Redesigning a two-helix minibinder against a SHOCT domain-containing protein

The target is a SHOCT domain-containing protein from Eubacteriales, and the sequence used here may be only one domain of it. Every structure and every binding outcome below is computed; none is measured.

Target sequence: MTFEEALEKTIDCVRGKSIFSKLNTAVLVPADWHVDAVKRALLPNEDILFVLYYLVSVASLGTQLNGVFVITDQRVFVCDGNPEHSAFVQIPISSIESATLTGDKRYADLTISSHNELFAVGHKTAIISLAKEAIDTAIYNQSQKAASAETQPSSNETDTIQALKSYKELLDAGVITQEEFEKKKAQLLNL

The binder is a minibinder of 65 residues.

Starting design: MSEDRRRESRARFIRFLLERAMRAVERLIARTPDPETRFHLSQALKALHTAENAVIEFQRALRRR

The predicted pose of the binder on its target:
Amino acid sequence: MTFEEALEKTIDCVRGKSIFSKLNTAVLVPADWHVDAVKRALLPNEDILFVLYYLVSVASLGTQLNGVFVITDQRVFVCDGNPEHSAFVQIPISSIESATLTGDKRYADLTISSHNELFAVGHKTAIISLAKEAIDTAIYNQSQKAASAETQPSSNETDTIQALKSYKELLDAGVITQEEFEKKKAQLLNL
Amino acid sequence: MSEDRRRESRARFIRFLLERAMRAVERLIARTPDPETRFHLSQALKALHTAENAVIEFQRALRRR
């Protein structure tokens, strides 16, 4: 879905008639610089599943970011587009070791962890539950893509996706050439 | 000092105060295990960020003049 559609779904979780509800929803609307930064960060064909403009604890940074927490079919990321102090951190879906919802009927936290990163975000349970549904969907869809991509399955279906992501990182870092990447990609996808 | 220079100086001072308040709230959140209390503190922190963003926009408008 579009960024605007995902944002509206999130706000709808907590939209109410009280003056405090209106103040709480107003702070969920990101400034244009955040929206622009998210749209620039999205890869071609990357599908947005969930958006929340809020505070996110980021273990690698040792602090909270005030930014856009985004779940896509490929990754979870936090994007702060503020021109005076920008930041971007991510966890690929394939790297997620756990995604745990904790809390009660009114307030909850979602903690997403990988080998070397942890995001924690807390809000009203309705919003956090929507995020948990999105991350569970992303994990399921990633496992289905890995299964479909193999024509001669190995013992480790997720290893192919991780290998491709690793080789893409090497290409982006200039360690390998585009030709080397395309050859290895064809090899891993059995083409 | 020009009027715009005085406004810019005041804006930077306001942001300094907001940023100090933000760090104090962040420290309190880090020590607060209760989800409801953390949520209310987080709402306060978001309000401080929103205020700073408005001051940043004011500064950007001054620089375009």

The target site combines three kinds of surface. A helix offers Val27 and Trp33, strands offer Tyr54, Leu55, Asn66, Tyr107, Asp109, His123 and Lys124, and loops add Glu84 and Arg106. It is therefore partly greasy and aromatic, with charges of both signs around it.

Helix 2 of the binder makes most of the modelled contacts. Near its start, Glu36 forms a salt bridge with target Arg106, Arg38 forms one with Asp109, and Phe39 lies against Tyr107, His123 and Lys124. In the middle, Ser42, Gln43, Leu45 and Lys46 cover Tyr54 and Leu55, and Lys46 also reaches Val27 and Asn66. Towards the end, Asn53, Ile56 and Glu57 surround Trp33. Helix 1 contributes mainly Arg15, which pairs with Glu84. This is the first working design, and each step is compared with the working design of that moment.

1. The first step puts asparagine in place of Arg38 and lysine in place of Arg60, both on helix 2. Together they are predicted to diminish binding severely, and the starting design stays in use. Before the step, Arg38 holds a salt bridge with target Asp109, while Arg60 makes only slight contact with Trp33 and Pro83. Afterwards the model gives no placement it can trust, so no new contacts can be read. Asparagine is neutral and cannot replace the charge pairing, which may matter here, but the two substitutions are not tested apart.

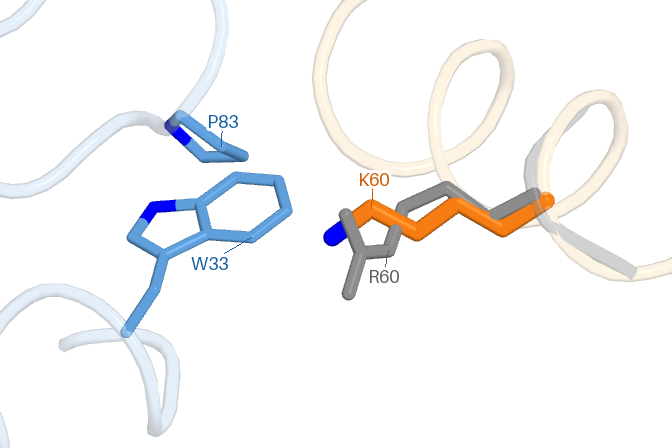
Lysine in place of Arg60, laid onto the earlier design's pose, with the old side chain gray, the new one orange and target residues Trp33 and Pro83 blue. Dashes in these pictures mark polar contacts in a single prediction; only those that persist from model to model count as bonds in the text.

2. This step is a single substitution on helix 1, methionine in place of Glu8. The predicted effect is neutral, and the working design does not change. Neither side chain has a steady contact with the target. Exchanging a charged residue for a greasy one probably counts for little where the target is out of reach.

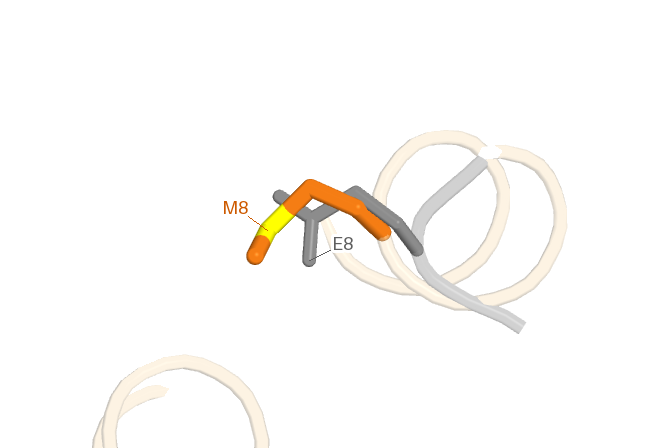
Methionine in place of Glu8, with no target residue close enough to be drawn.

3. Three substitutions on helix 2 come together: asparagine in place of Ser42, phenylalanine in place of Ala47 and methionine in place of Arg60. The modelled interface improves, and the trio is carried into the working design. Asn42 keeps the contact with target Tyr54 and adds Leu55. Phe47 meets Val27, where Ala47 had no steady contact, and Met60 lies against Trp33, which Arg60 only grazed. Ile56 gives up its contact with Glu84. Larger or greasier side chains plausibly suit this surface, though the gain cannot be divided among the three.

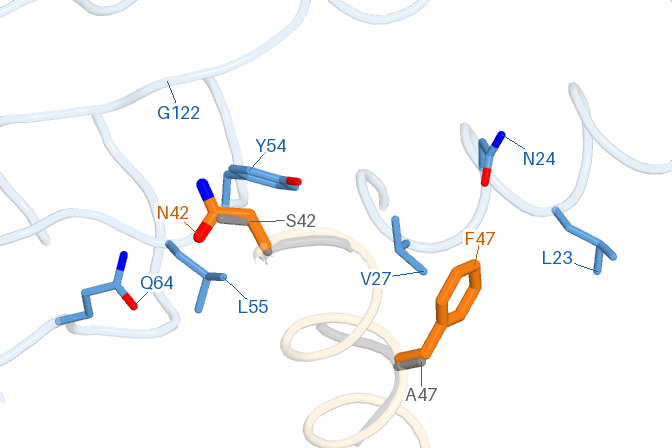
Asparagine in place of Ser42 and phenylalanine in place of Ala47, near target residues Leu23, Asn24, Val27, Tyr54, Leu55, Gln64 and Gly122.

4. Here arginine takes the place of Gln43, phenylalanine that of Leu45 and leucine that of Glu57. By the score the result is far inferior, and the working design is kept. Gln43 had been hydrogen-bonded to target Asn24 and Tyr54, Leu45 had covered Leu55, and Glu57 had rested on Trp33. With all three replaced, the predicted pose is no longer reliable. Bulkier side chains at 43 and 45 may crowd a close-fitting stretch, but no single substitution can be blamed.

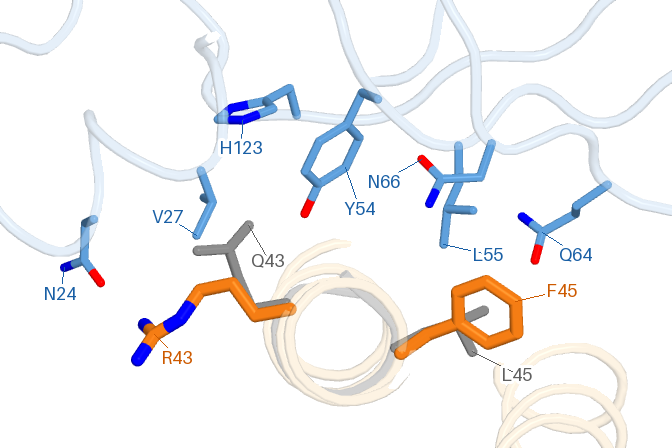
Arginine in place of Gln43 and phenylalanine in place of Leu45, near target residues Asn24, Val27, Tyr54, Leu55, Gln64, Asn66 and His123.

5. The next pair is lysine in place of Arg7 on helix 1 and tyrosine in place of Phe39 on helix 2. The variant is predicted to bind better, and both substitutions enter the working design. Residue 7 has no steady target contact before or after. Tyr39 keeps the same three neighbours as Phe39: target Tyr107, His123 and Lys124. Elsewhere, the side chain of Gln43 gains a hydrogen bond to the backbone of Asn24. Tyrosine stays aromatic while adding a polar hydroxyl, which may suit this mixed patch, although the pair is never separated.

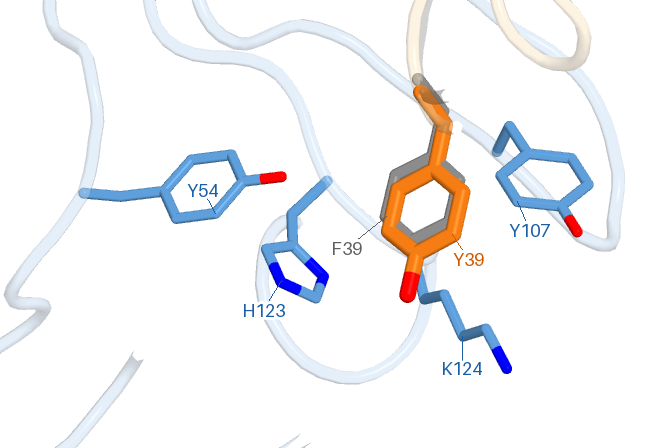
Tyrosine in place of Phe39, near target residues Tyr54, Tyr107, His123 and Lys124.

6. Glutamate now replaces Tyr39, arginine replaces Phe47 and alanine replaces Met60. Predicted binding drops sharply, so the working design stands. The three outgoing side chains cover separate parts of the target: Tyr39 touches Tyr107, His123 and Lys124, Phe47 touches Val27, and Met60 touches Trp33. No dependable pose remains after the step. Losing aromatic or greasy surface at all three places at once is a likely cause, with the individual shares unknown.

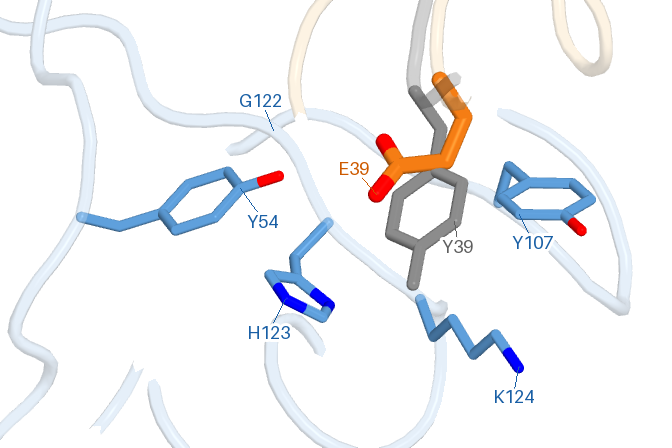
Glutamate in place of Tyr39, laid onto the earlier design's pose, near target residues Tyr54, Tyr107, Gly122, His123 and Lys124.

7. Two neighbours change in this step, with isoleucine in place of Asn42 and aspartate in place of Gln43. The modelled interface deteriorates badly, and neither substitution is kept. Asn42 had lain against target Tyr54 and Leu55, while Gln43 had made hydrogen bonds to Tyr54 and to the backbone of Asn24. The new complex has no trustworthy arrangement. Aspartate is shorter than glutamine and carries a charge, so it may fail to replace those bonds; the part played by isoleucine stays open.

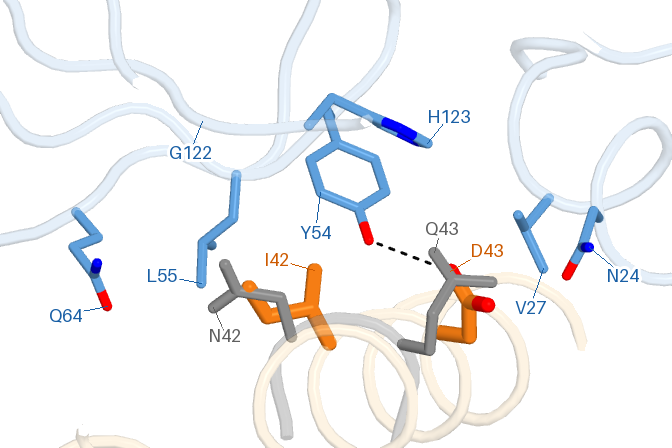
Aspartate in place of Gln43 and isoleucine in place of Asn42, near target residues Asn24, Val27, Tyr54, Leu55, Gln64, Gly122 and His123.

8. Tryptophan in place of Phe47 is tried alone. The score barely moves, and phenylalanine remains. Phe47 touches target Val27, whereas Trp47 spreads over Leu23, Ala26 and Val27. The wider contact brings no predicted benefit, and the contacts do not show why. One large aromatic ring seems to serve about as well as the other.

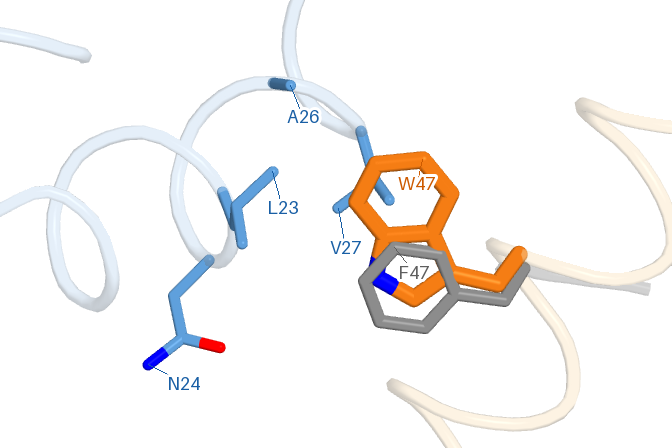
Tryptophan in place of Phe47, near target residues Leu23, Asn24, Ala26 and Val27.

9. Leucine in place of Met60, near the end of helix 2, is the only substitution here. It is predicted to bind about equally well, and methionine stays. Both side chains lie against target Trp33, and Phe47 also picks up a contact with Leu23. Leucine and methionine are both greasy and similar in size, which fits the even result.

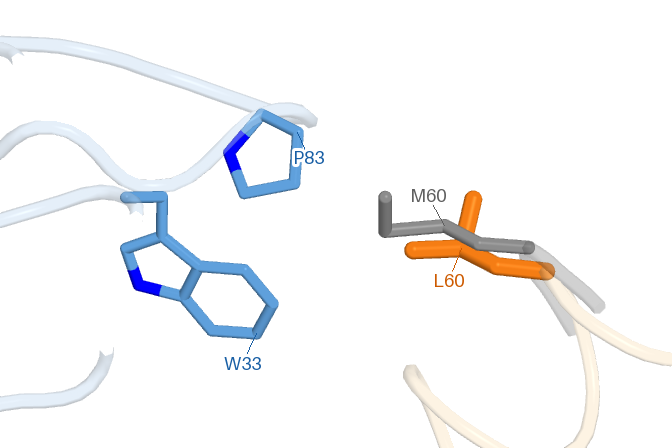
Leucine in place of Met60, near target residues Trp33 and Pro83.

10. This step places phenylalanine in place of His40. It has no clear predicted effect on binding, and the histidine is retained. Either side chain only brushes target Tyr107. With so little contact at stake, a more greasy ring probably has little to act on.

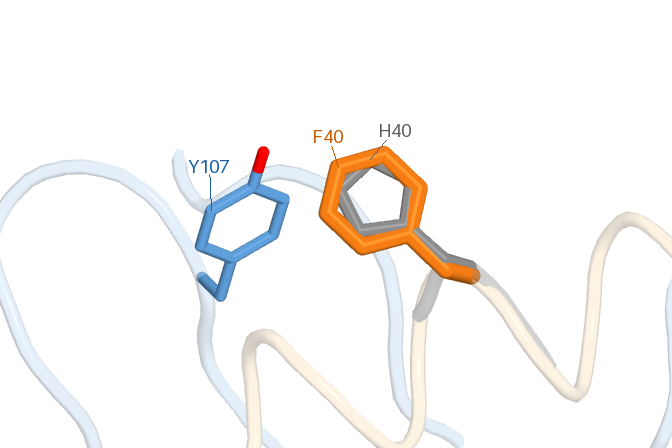
Phenylalanine in place of His40, near target residue Tyr107.

11. Leucine in place of Pro35, at the start of helix 2, is another lone substitution. It is superior by the score and becomes part of the working design. Pro35 already touches target Tyr107; Leu35 keeps that contact and adds Gly103. The longer, flexible greasy side chain probably covers more of this edge. Because nothing else changes, the predicted gain belongs to this position.

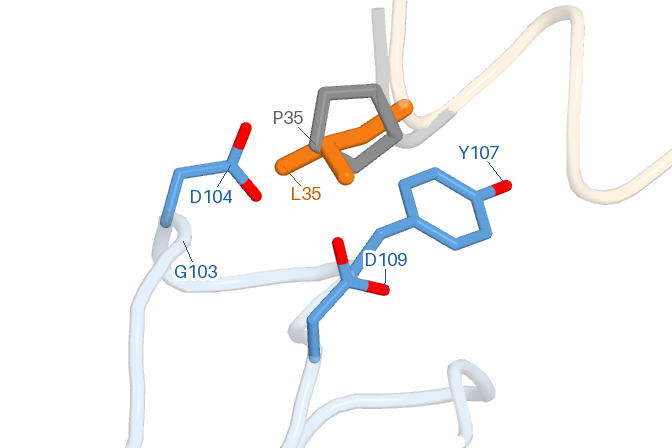
Leucine in place of Pro35, near target residues Gly103, Asp104, Tyr107 and Asp109.

12. Next door, asparagine stands in place of Glu36. The substitution is predicted to diminish binding, and glutamate is restored. Glu36 forms a salt bridge with target Arg106 and also lies against Tyr107. Asn36 retains only the Tyr107 contact. The simplest inference is that a neutral side chain cannot offer the negative charge that Arg106 pairs with, and this single change isolates the effect.

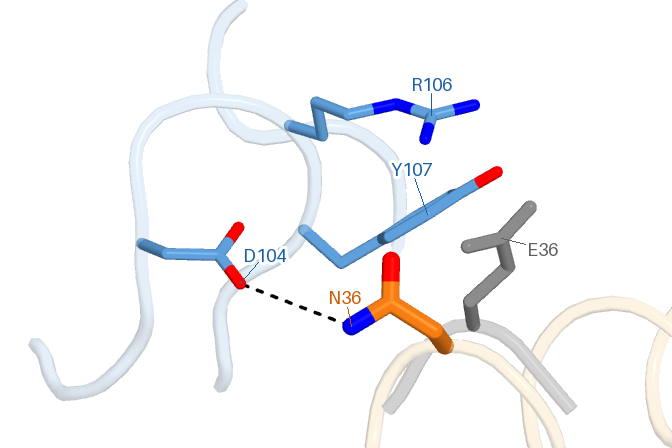
Asparagine in place of Glu36, near target residues Asp104, Arg106 and Tyr107.

13. Serine in place of Leu45 and tyrosine in place of Met60 are tested together. The pair is inferior by the score, so the working design is unchanged. Ser45 only grazes target Leu55, which Leu45 had covered. Tyr60 leaves Trp33 for Pro83 and forms a hydrogen bond with Glu84, while binder Glu26 gains one with Thr63. The added polar contacts do not offset the loss. Less greasy cover is a reasonable explanation, but it could arise at either position.

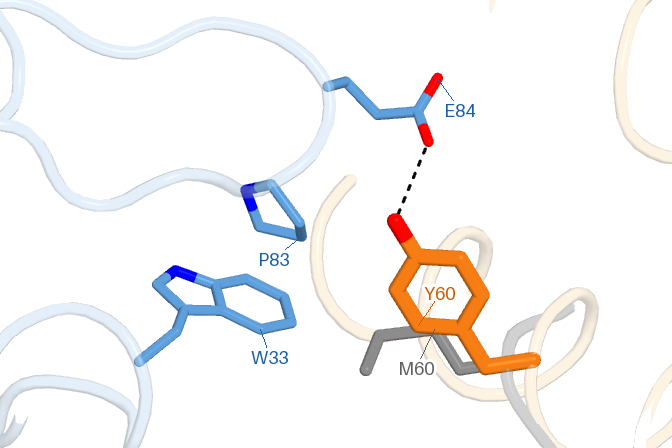
Tyrosine in place of Met60, near target residues Trp33, Pro83 and Glu84.

14. Lysine in place of Leu35 returns to the start of helix 2. The two versions are predicted to bind equally well, and leucine is kept. Lys35 holds the contacts with target Gly103 and Tyr107 and adds a salt bridge with Asp109. That extra pairing yields no visible gain, and the contacts do not say why. Asp109 is already paired with Arg38, so a second positive charge may be largely redundant.

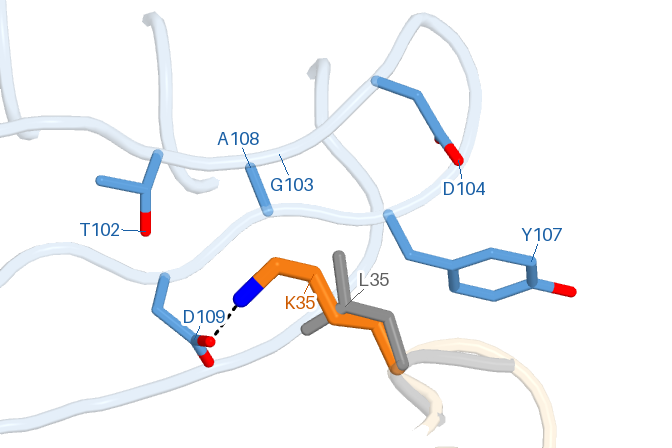
Lysine in place of Leu35, near target residues Thr102, Gly103, Asp104, Tyr107, Ala108 and Asp109.

15. Isoleucine in place of Leu45 is a small change in the middle of helix 2. The modelled interface neither improves nor deteriorates appreciably, and leucine stays. Both residues cover target Leu55, as expected from two greasy side chains of equal size. Lys46 loses its side-chain hydrogen bond to the backbone of Val27, apparently at little cost.

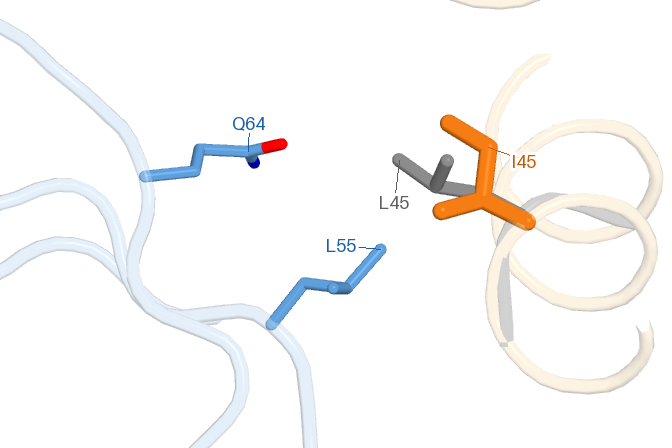
Isoleucine in place of Leu45, near target residues Leu55 and Gln64.

16. Histidine in place of Leu35, tyrosine in place of Phe47 and histidine in place of Arg63 form this step. The predicted effect is strongly negative, and all three are dropped. His35 touches target Thr102, Gly103, Tyr107 and Asp109, more than Leu35 did. Tyr47 bonds to Asn24 and keeps Val27 but gives up Leu23. His63 loses a faint contact with Glu84, and Gln43 loses its bond to the backbone of Asn24. These modest shifts do not fully explain so large a fall, and the step cannot assign it.

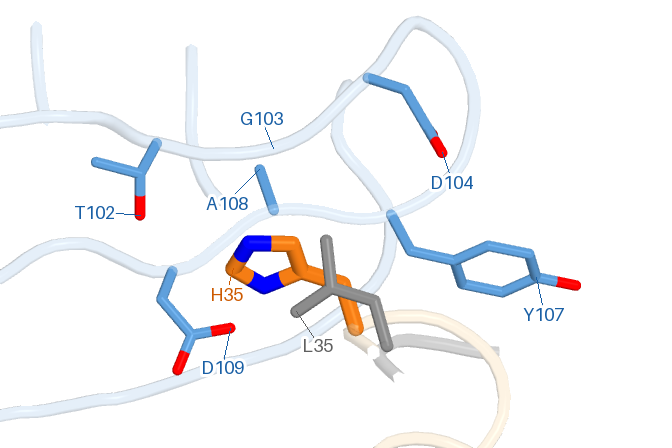
Histidine in place of Leu35, near target residues Thr102, Gly103, Asp104, Tyr107, Ala108 and Asp109.

17. The last step combines valine in place of Leu35, tyrosine in place of Lys46 and leucine in place of Asn53. It is predicted to bind much worse, and the working design is left alone. Lys46 had touched target Val27, Tyr54 and Leu55 and bonded to Asn66 and the backbone of Val27; Asn53 had lain on Trp33 and bonded to Tyr53. The new model has no convincing pose. Tyrosine lacks lysine's positive charge and leucine cannot form asparagine's side-chain hydrogen bond, so lost polar contacts may contribute, without any one being singled out.

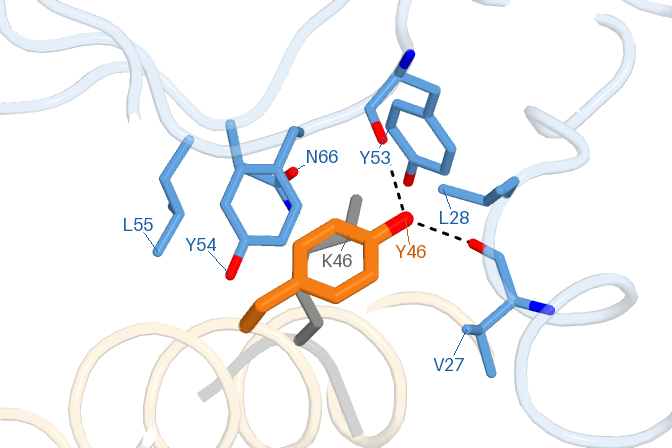
Tyrosine in place of Lys46, near target residues Val27, Leu28, Tyr53, Tyr54, Leu55 and Asn66.

The working design after step 11 is therefore the overall best. It carries Lys7, Leu35, Tyr39, Asn42, Phe47 and Met60, and by the score it is far superior to the starting design.

Final design: MSEDRRKESRARFIRFLLERAMRAVERLIARTPDLETRYHLNQALKFLHTAENAVIEFQMALRRR

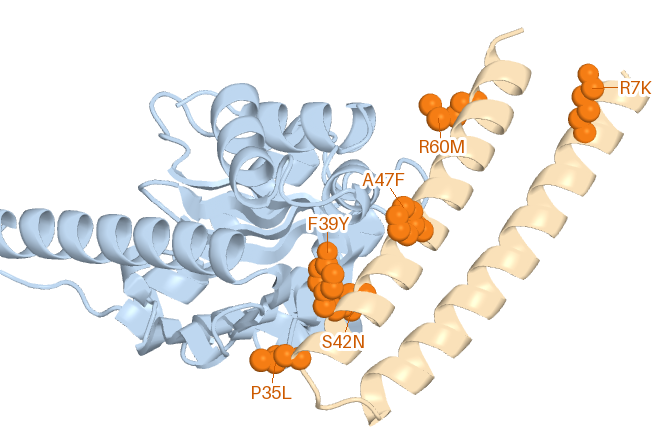
The whole final complex, with the target pale blue, the binder pale orange and the side chains that differ from the start shown as orange spheres.

What this target wants from a binder, as far as the predictions go, is one helix that matches greasy, polar and charged patches in turn.

At the start of that helix, the clearest single lessons are at 35 and 36. The predictions favor leucine over proline at 35, with lysine equally good, and a negative charge at 36 for target Arg106. A positive charge at 38 faces Asp109, and its loss coincides with a collapse, though in a pair. At 39 they favor an aromatic residue beside Tyr107, His123 and Lys124; glutamate there appears only in a failed trio.

In the middle, position 45 wants a greasy side chain of leucine's size over Leu55, and isoleucine serves as well. Asparagine at 42, glutamine at 43 and lysine at 46 combine contact with hydrogen bonding around Tyr54, Asn24 and Asn66. Their replacements fare badly, but always in company. At 47, phenylalanine and tryptophan are equivalent against the helix bearing Val27.

Towards the end, Trp33 favors a greasy partner at 60, either methionine or leucine, with Asn53, Ile56 and Glu57 alongside. Arg15, His49 and Ile56 are never varied, so their importance is only suggested by their contacts.

The predictions advise against removing the charge at 36, and, less certainly, against trading greasy cover for polar or charged groups at 39, 45, 47 and 60. They also caution that an extra contact is not always a gain: Trp47 and Lys35 each add one without any predicted benefit.